Designing a minibinder against a bacterial ABC transporter

The target is an ABC transporter from Betaproteobacteria, and the chain used here appears to be its ATP-binding domain. The site combines a patch rich in phenylalanine with a neighbouring helical stretch, where leucines and alanines lie among charged residues.

Target sequence: MAAIVDVRQVSKHYRRGEERIAALDGVSFRVAQPSVVAIAGPSGSGKSTLLGMLARFEQPDSGSIHLDGAALDALPEHELDAFRNRKLGFVFQNFNLVGTLTAQENVELALATRALPKHERRKAAAEALSLVGMEHRLGHTPAQLSGGQQQRVAIARALVNRPKLVIADEPTGNLDSKTAQQMLELVERLHRDLGTTFIIATHDQRVMDMAGQVLRLEDGKVAA

Starting binder, 85 residues long: DKEKREARKLIKKLFELIQKLEFKREKTDKDDLEKLFEELQELLKKLWELLKLLDDERSDDPDDDDDDDDEREKDDDDPRDKKKK

Predicted complex (target, then binder):
Amino acid sequence: MAAIVDVRQVSKHYRRGEERIAALDGVSFRVAQPSVVAIAGPSGSGKSTLLGMLARFEQPDSGSIHLDGAALDALPEHELDAFRNRKLGFVFQNFNLVGTLTAQENVELALATRALPKHERRKAAAEALSLVGMEHRLGHTPAQLSGGQQQRVAIARALVNRPKLVIADEPTGNLDSKTAQQMLELVERLHRDLGTTFIIATHDQRVMDMAGQVLRLEDGKVAA
Amino acid sequence: DKEKREARKLIKKLFELIQKLEFKREKTDKDDLEKLFEELQELLKKLWELLKLLDDERSDDPDDDDDDDDEREKDDDDPRDKKKK
């Protein structure tokens, strides 16, 4: 049975000015079944680099990554594009919403690559927003929404294509404590109800407490 | 439609580029990156608005062209029917 995520001895180096930095150094980990996974560590530990490798927006210098049985380094570029579109969703700390589009339109953007009739696209976006409790704010722009509501829209956008895996980079980082707790309860419910795997890069202890698996990174390495 | 298909392809590529840049936000000169994000989001908005115009101009979907703004409880009842025959 293929694991959902299988990272094998992945290393990545960058140049920052005159320094050579080992952003990841021999990282291995495996997610065998659907779960909420926390990638924990301080700023600069390699969390975002690892997430970028999982999305194949960056390639490792060495090692391999398999997602849902697919060896990412064996896929040609057009297959990687299709893979990201259908298998992955993304949530960012800064929400990354288009400010002049409504909540519904922001979610529809994730469907724009599919040849759906307009009414089907709008309906799917509305249903995704209903899953995150935003059914009464379809016509609101990001400026009309709280940070927590903006993040709910971003989660709906990440889910609208029914991905196997949602990758979230510090999703609570711009939220106050109460709002962050509510967002994490939403994520847990979505995982339970949809079977979606969430990989969350974070230093928020509440994420680590709810996760079924915690990967700790320090200086680009897996720590004890 | 060929024009719609091309607009969707461009939207996909631009959306993915914005996501890719988000993972690089902390590794890049923030002033240059923020300006680039703003330009890319503006272009994405324009492409989205073009796709909507193409949808509306050639849409034959009765729900999309209904200037009545029907409430769904309006079909009196209700199972709802609709002058959309």
């Amino acid at each position: 049975m293929a694991a959902i995520v299988d990272v094998r001895q992945v290393s990545k180096h960058y140049r920052r000015g005159e320094e050579r930095i080992a952003a990841l150094d021999g990282v291995s980990f495996r997610v065998a079944q659907p779960s909420v996974v926390a990638i924990a560590g301080p700023s600069g530990s390699g969390k975002s680099t690892l997430l970028g490798m999982l999305a194949r927006f960056e390639q490792p210098d060495s090692g391999s990554i398999h997602l849902d049985g697919a060896a990412l380094d064996a896929l040609p570029e057009h297959e990687l594009d299709a893979f990201r579109n259908r298998k992955l969703g993304f949530v960012f700390q800064n929400f990354n919403l288009v400010g002049t589009l409504t909540a519904q339109e922001n979610v529809e953007l994730a469907l724009a690559t599919r040849a759906l009739p307009k009414h089907e696209r709008r309906k799917a976006a509305a249903e995704a927003l209903s899953l995150v409790g935003m059914e009464h704010r379809l016509g609101h722009t990001p400026a009309q929404l709280s940070g927590g509501q903006q993040q709910r829209v971003a989660i709906a956008r990440a889910l609208v294509n029914r991905p196997k895996l949602v990758i979230a980079d510090e999703p609570t980082g711009n939220l106050d404590s109460k709002t962050a707790q509510q967002m994490l309860e939403l994520v847990e419910r979505l995982h339970r109800d949809l079977g979606t795997t969430f990989i969350i890069a974070t230093h928020d202890q509440r994420v680590m407490d709810m996760a079924g698996q915690v990967l700790r990174l320090e200086d680009g390495k897996v720590a004890a | 439609d060929k024009e719609k298909r091309e607009a969707r392809k461009l939207i996909k590529k631009l959306f993915e580029l914005i996501q890719k840049l988000e993972f690089k936000r902390e590794k890049t000169d923030k002033d240059d990156l923020e300006k680039l994000f703003e330009e890319l989001q503006e272009l994405l908005k324009k492409l989205w608005e073009l796709l909507k115009l193409l949808d509306d101009e050639r849409s034959d979907d009765p729900d999309d062209d209904d200037d009545d703004d029907d409430e769904r409880e309006k079909d009196d009842d209700d199972p709802r029917d609709k002058k959309k025959k």

All the structures and outcomes here are computed predictions, and none is a laboratory measurement.

The binder starts with two helices against the target. On the first, Gln19 and Phe23 meet the target's Phe57, Phe90 and Phe92, while Ile11 and Phe15 rest against target alanines. On the second, Leu44 and Trp48 cover the target's Leu109, and Lys52, Asp55 and Asp56 form salt bridges. Each variant is made from the best design so far, the incumbent, and its edits carry forward only if it does better.

What happens when Phe15 goes to Ser and Phe23 to Trp? The modelled interface deteriorates. Trp23 gains a hydrogen bond to the backbone of target Ser48, but the small, polar Ser15 gives up the target's Ala110 and Arg157. That lost packing may outweigh anything the larger ring offers.

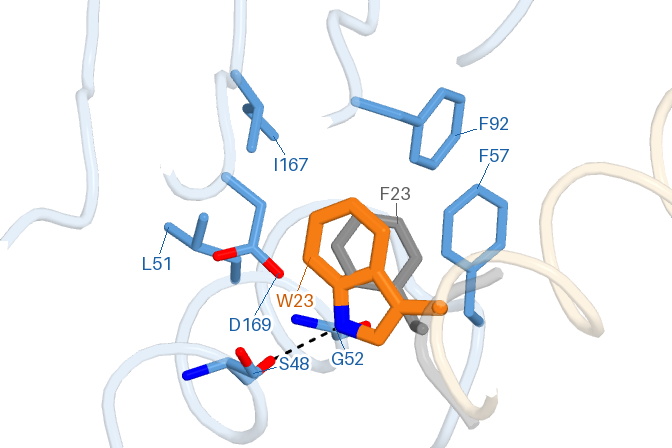
Phe23 to Trp near target Ser48, Phe57 and Phe92, with the old side chain gray, the new one orange and target residues blue. Throughout, dashed lines are the polar contacts of just the one model drawn; the text goes by what most predictions agree on, which may be fewer bonds.

How does the binder fare with Arg8 to Glu and Phe23 to Gly? It underperforms badly in silico, and cannot be placed reliably on the target. Arg8 lay against target Ala112 and Ala115, and Phe23 filled the aromatic patch. Glycine removes that ring and tends to loosen helices, a plausible cause, though the charge reversal may contribute.

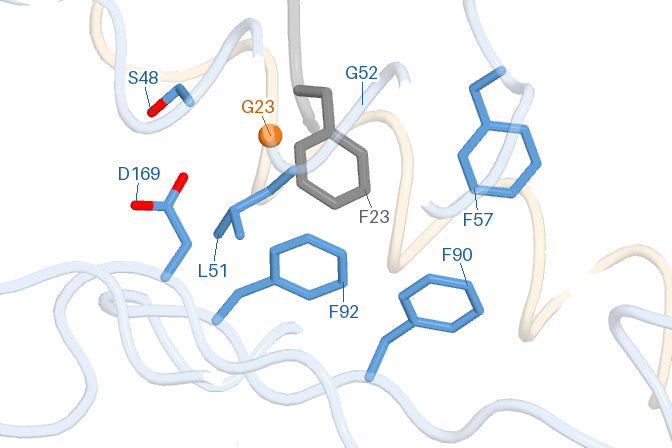
Phe23 to Gly, laid onto the earlier design's pose, with target Phe57, Phe90 and Phe92.

What about Gln19 to Ile with Glu22 to Ala? The pair is predicted to be tolerated, with no real gain, so the starting design stays. Ile19 touches the same target phenylalanines as glutamine did, and Ala22 still reaches target Phe92. The glutamate's charge seems dispensable in this setting.

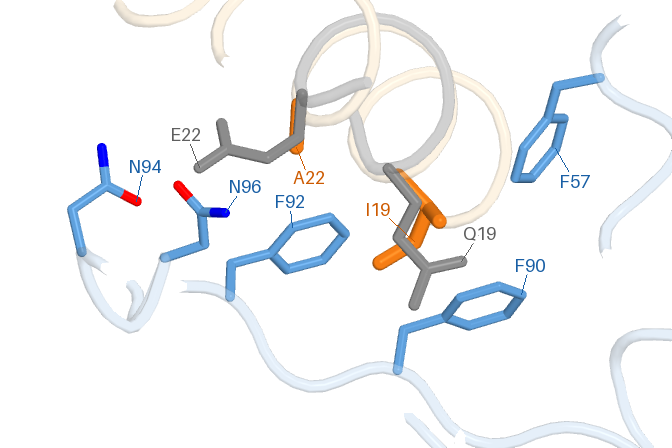
Gln19 to Ile and Glu22 to Ala beside target Phe57, Phe90 and Phe92.

What follows from Glu22 to Asp and Asp64 to Pro? Predicted affinity decreases, and the binder's placement becomes uncertain. Glu22 leaned on target Phe92, while Asp64, in a loop, paired with target Arg122. Aspartate suits helices less well than glutamate or alanine, and proline cannot form a salt bridge, so either edit could be responsible.

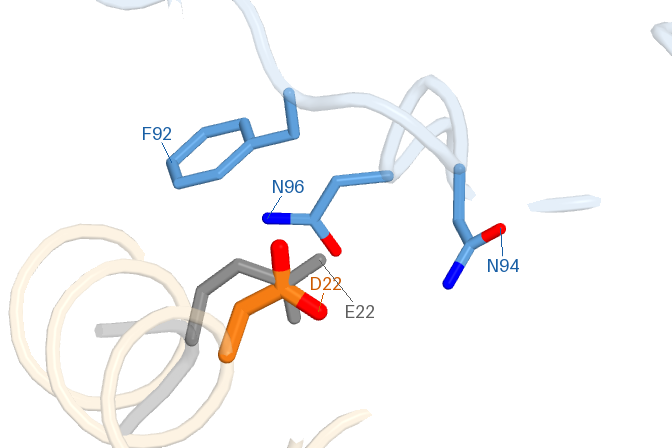
Glu22 to Asp with target Phe92, Asn94 and Asn96.

How do Gln19 to Leu and Asp55 to Glu compare with the start? They are predicted to strengthen binding, and this variant becomes the incumbent. Leu19 keeps the target's Phe57, Phe90 and Phe92 as neighbours, and Glu55 keeps the salt bridge to target Arg121. Leucine may suit the oily patch while fitting a helix better than isoleucine, or the longer acid may reach its partner more comfortably.

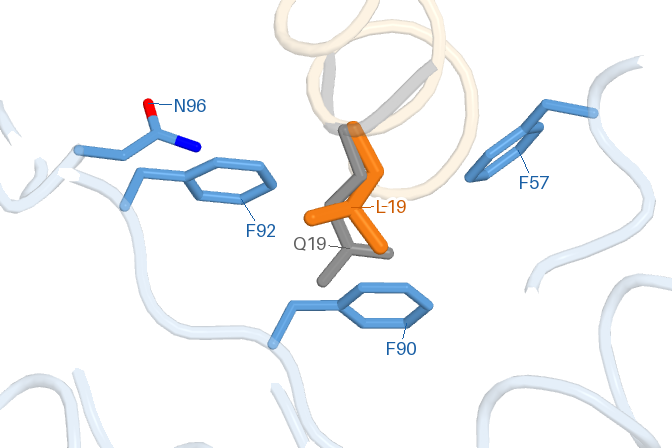
Gln19 to Leu among target Phe57, Phe90 and Phe92.

What is the effect of Lys52 to Glu and Glu71 to Ser? Predicted affinity is essentially unchanged, and neither edit is kept. Position 52 trades its salt bridge with target Glu105 for bridges to Lys118 and Arg121, but now sits near the like charges of target Glu105 and Glu108. Attraction and repulsion may roughly cancel. In the binder's loop, Ser71 lets go of target Arg114.

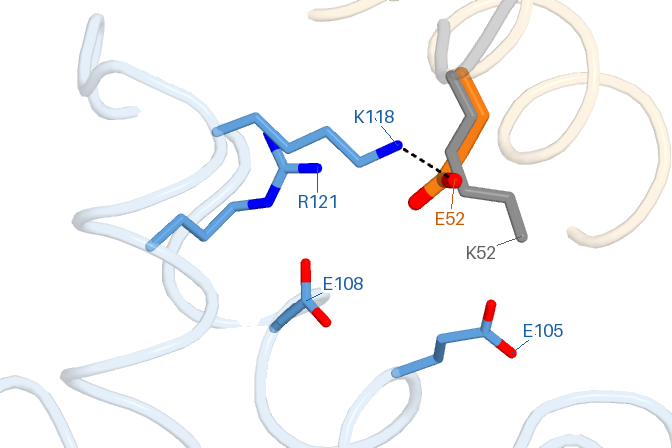
Lys52 to Glu amid target Glu105, Glu108, Lys118 and Arg121.

What do Lys4 to Ile and Glu39 to Asn do? The variant outperforms the incumbent in silico and replaces it. Neither helical position has a lasting contact with the target, before or after. Elsewhere, the binder's Arg8 gains a hydrogen bond to the backbone of target Leu116, but the contacts offer no clear explanation.

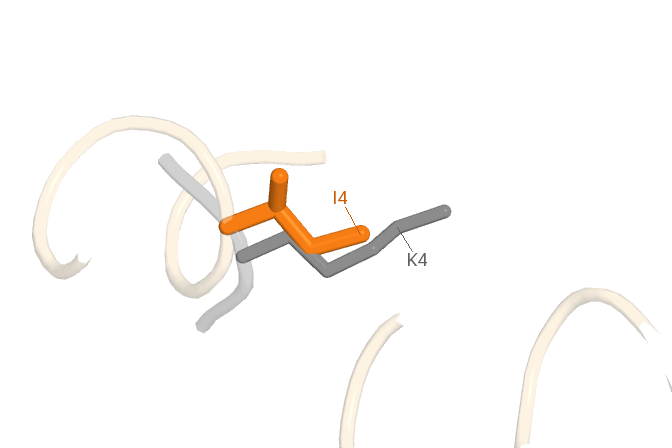
Lys4 to Ile, with no target residue close enough to draw.

Where do Glu16 to His and Lys20 to Trp lead? Together they are predicted to weaken binding, and both are dropped. His16 touches the target's Asp81 and Arg84 but lacks glutamate's salt bridge to that arginine. Trp20 lies against target Phe57, as lysine already did. The missing charge pair is a reasonable suspect, although the added bulk could also matter.

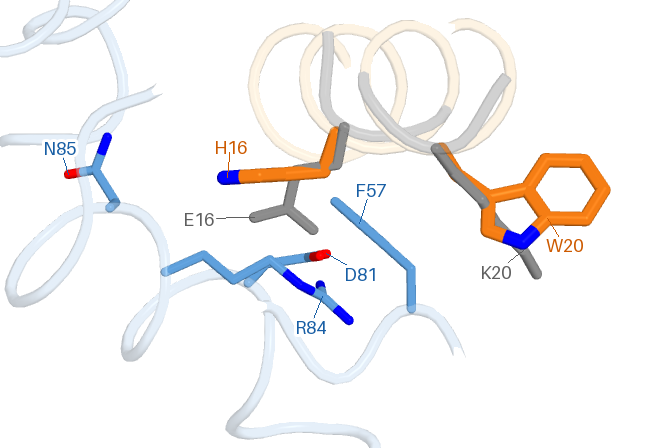
Glu16 to His and Lys20 to Trp near target Phe57, Asp81 and Arg84.

What if Lys12 goes to Val, Phe23 to Trp and Trp48 to Phe? The modelled interface improves, and all three edits join the incumbent. Val12 sits against target Ala112 and Thr113, a sensible setting for a compact nonpolar group. Trp23 hydrogen bonds with target Ser48, which phenylalanine's ring is not equipped to do, and stays on Phe57 while leaving Phe90 and Phe92. Phe48 retains the target's Leu101 and Leu109 but no longer reaches Arg121.

No single edit can take the credit. Still, Trp23 also appeared in the first variant, and its presence here suggests that losing Phe15 was the trouble there.

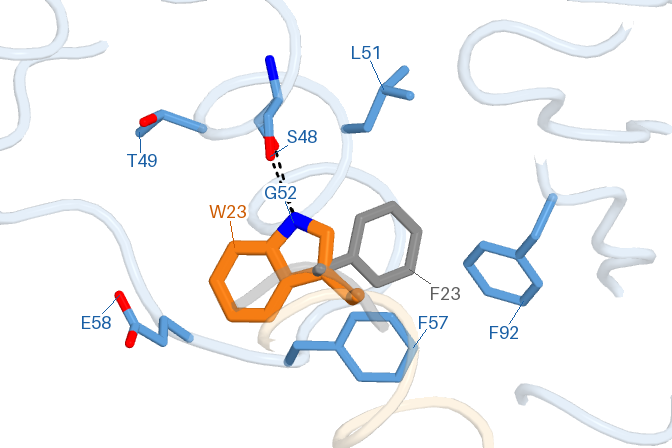
Phe23 to Trp with target Ser48, Gly52, Phe57 and Glu58.

How does the interface respond to Glu16 to Arg and Asp56 to Lys? The combination is predicted to be damaging, so the incumbent stands. Arg16 reaches the backbone of target Ala55 with a hydrogen bond, but puts a positive charge beside target Arg84. Lys56 loses the bridge to target Lys118. Both edits remove an acid facing a basic residue, which probably explains the decline.

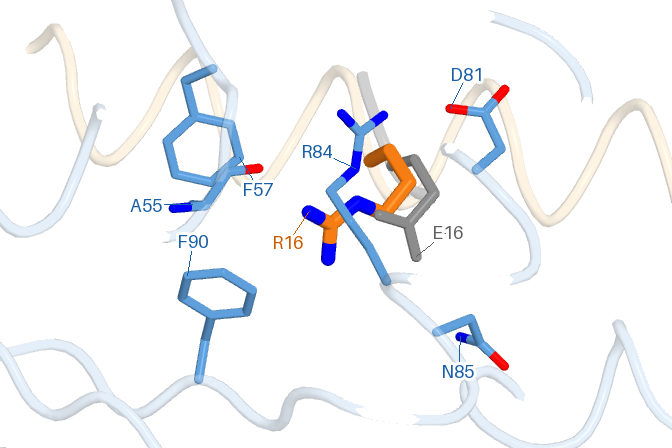
Glu16 to Arg near target Ala55, Asp81 and Arg84.

And Glu16 to Arg paired with Gln41 to Arg? Predicted affinity decreases sharply. On the second helix, Gln41 only grazed the target, whereas Arg41 hydrogen bonds to its Asn96 and touches Val98. However, Arg16 again faces target Arg84, and the binder's Phe15 slips off target Leu109 and Ala110. The new contacts apparently fail to compensate.

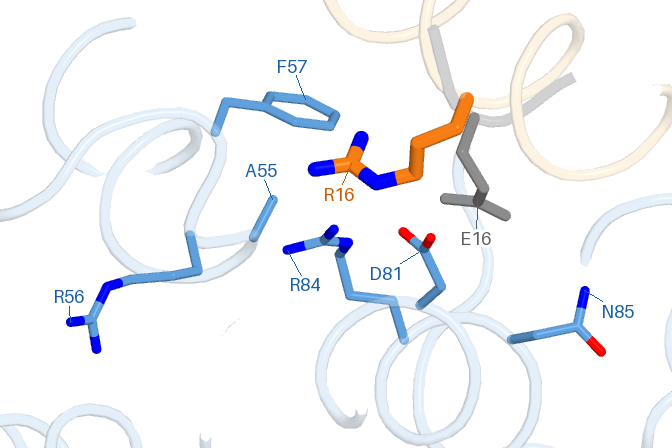
Glu16 to Arg alongside target Phe57, Asp81 and Arg84.

What comes of Val12 to Pro and Leu44 to Val? The modelled interface deteriorates severely. Pro12 still meets target Ala112 and Thr113, and Val44 still meets Leu109, although the binder's Phe15 loses target Ala110 and Lys20 loses a hydrogen bond to the backbone of target Phe57. The cost may lie in the helices themselves, since proline interrupts their hydrogen bonding and valine favors them less than leucine does.

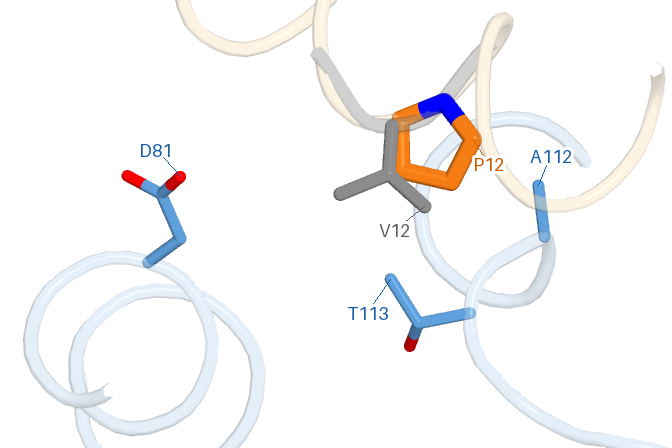
Val12 to Pro beside target Asp81, Ala112 and Thr113.

How do Glu16 to Ala and Glu55 to Asp perform? They underperform the incumbent in silico by a wide margin. Ala16 escapes the like charge of target Asp81 but forfeits the bridge to Arg84, while Asp55 remains paired with target Arg121. The attraction at position 16 may be worth more than the repulsion costs, though the shorter acid at 55 could share the blame.

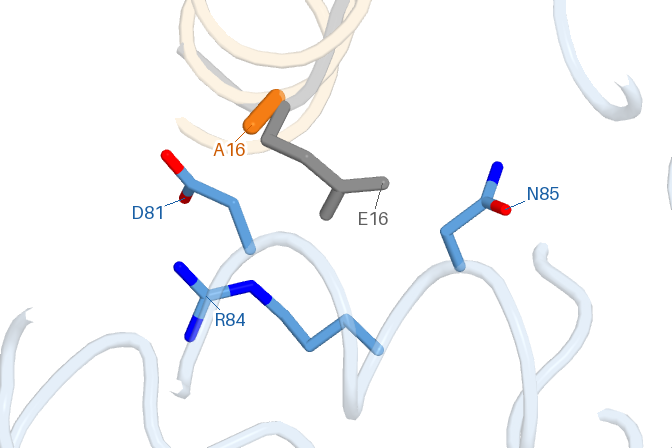
Glu16 to Ala with target Asp81, Arg84 and Asn85.

What if Glu22 to Ile accompanies Glu55 to Asp? This is predicted to weaken binding greatly. Ile22 keeps target Phe92 and Asn96, and Asp55 keeps target Lys118 and Arg121. Apart from the binder's Phe15 leaving target Ala110, the contacts explain little. Asp55 is common to this variant and the previous one, hinting that the acid's length matters, though neither isolates it.

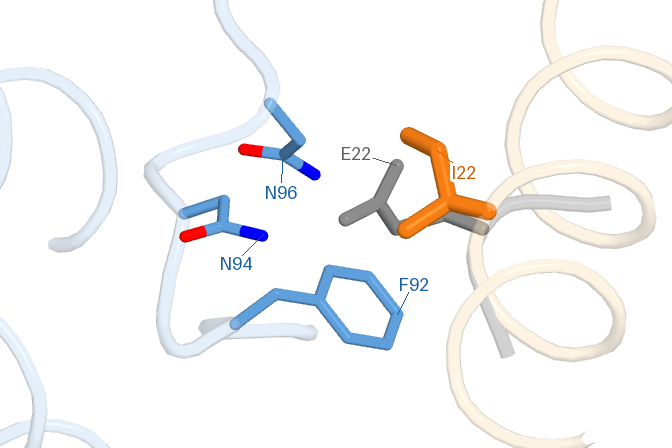
Glu22 to Ile next to target Phe92, Asn94 and Asn96.

What happens with Ile18 to Met and Phe48 to Leu? The pair is predicted to be advantageous and is kept. Ile18 only brushed target Asn96, whereas the longer, flexible methionine settles against both Asn96 and Val98. Leu48 holds target Leu101 and Glu105 while releasing Glu108 and Leu109. The binder's Gln41 gains a hydrogen bond to the backbone of target Gly99, and Lys52 gains a bridge to target Glu108. Methionine may fill a gap, and the smaller residue at 48 may let the second helix sit better.

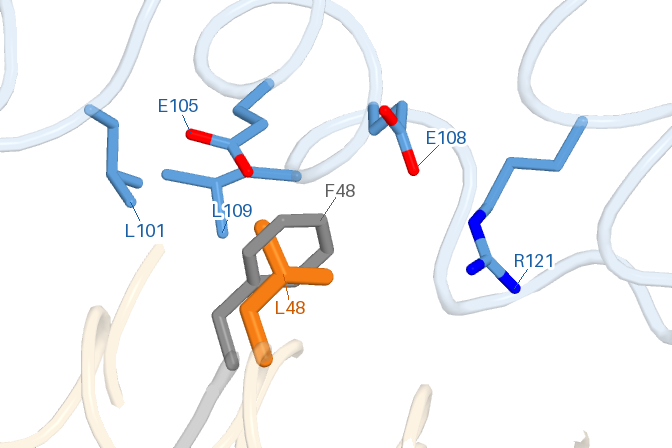
Phe48 to Leu among target Leu101, Glu105, Glu108 and Leu109.

That variant is the best overall. It far outperforms the start in silico and has a confidently modelled interface. It carries Lys4 to Ile, Lys12 to Val, Ile18 to Met, Gln19 to Leu, Phe23 to Trp, Glu39 to Asn, Trp48 to Leu and Asp55 to Glu.

Final sequence: DKEIREARKLIVKLFELMLKLEWKREKTDKDDLEKLFENLQELLKKLLELLKLLEDERSDDPDDDDDDDDEREKDDDDPRDKKKK

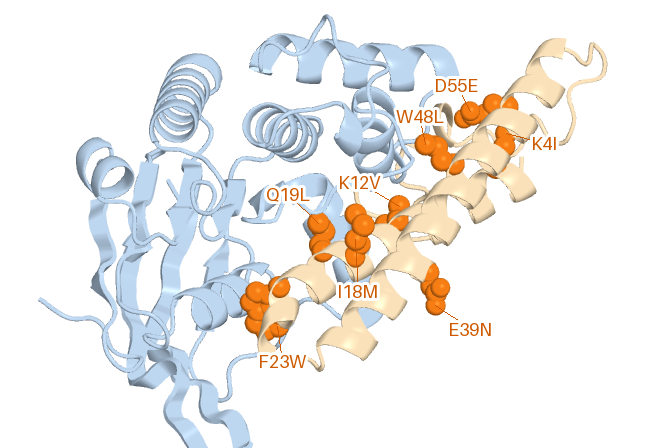
The whole final complex, with the target pale blue, the binder pale orange and side chains that differ from the start as orange spheres.

Because the edits came in groups, preferences at single positions are inferences. On the first helix, the predictions favor a nonpolar face: compact Val12, aromatic Phe15, Met18 reaching toward target Val98, and Leu19 and Trp23 at the aromatic patch, with the tryptophan also bonding to target Ser48. On the second helix, they favor leucines at 44 and 48, where a large ring seems unnecessary.

Around that core, the predictions favor acids facing the target's bases, with Glu16 at Arg84, Glu55 at Arg121 and Asp56 at Lys118. Binder position 52 appears to accept either charge. They argue against replacing those acids or shortening Glu55, stripping the rings from 15 or 23, and putting glycine or proline into the first helix.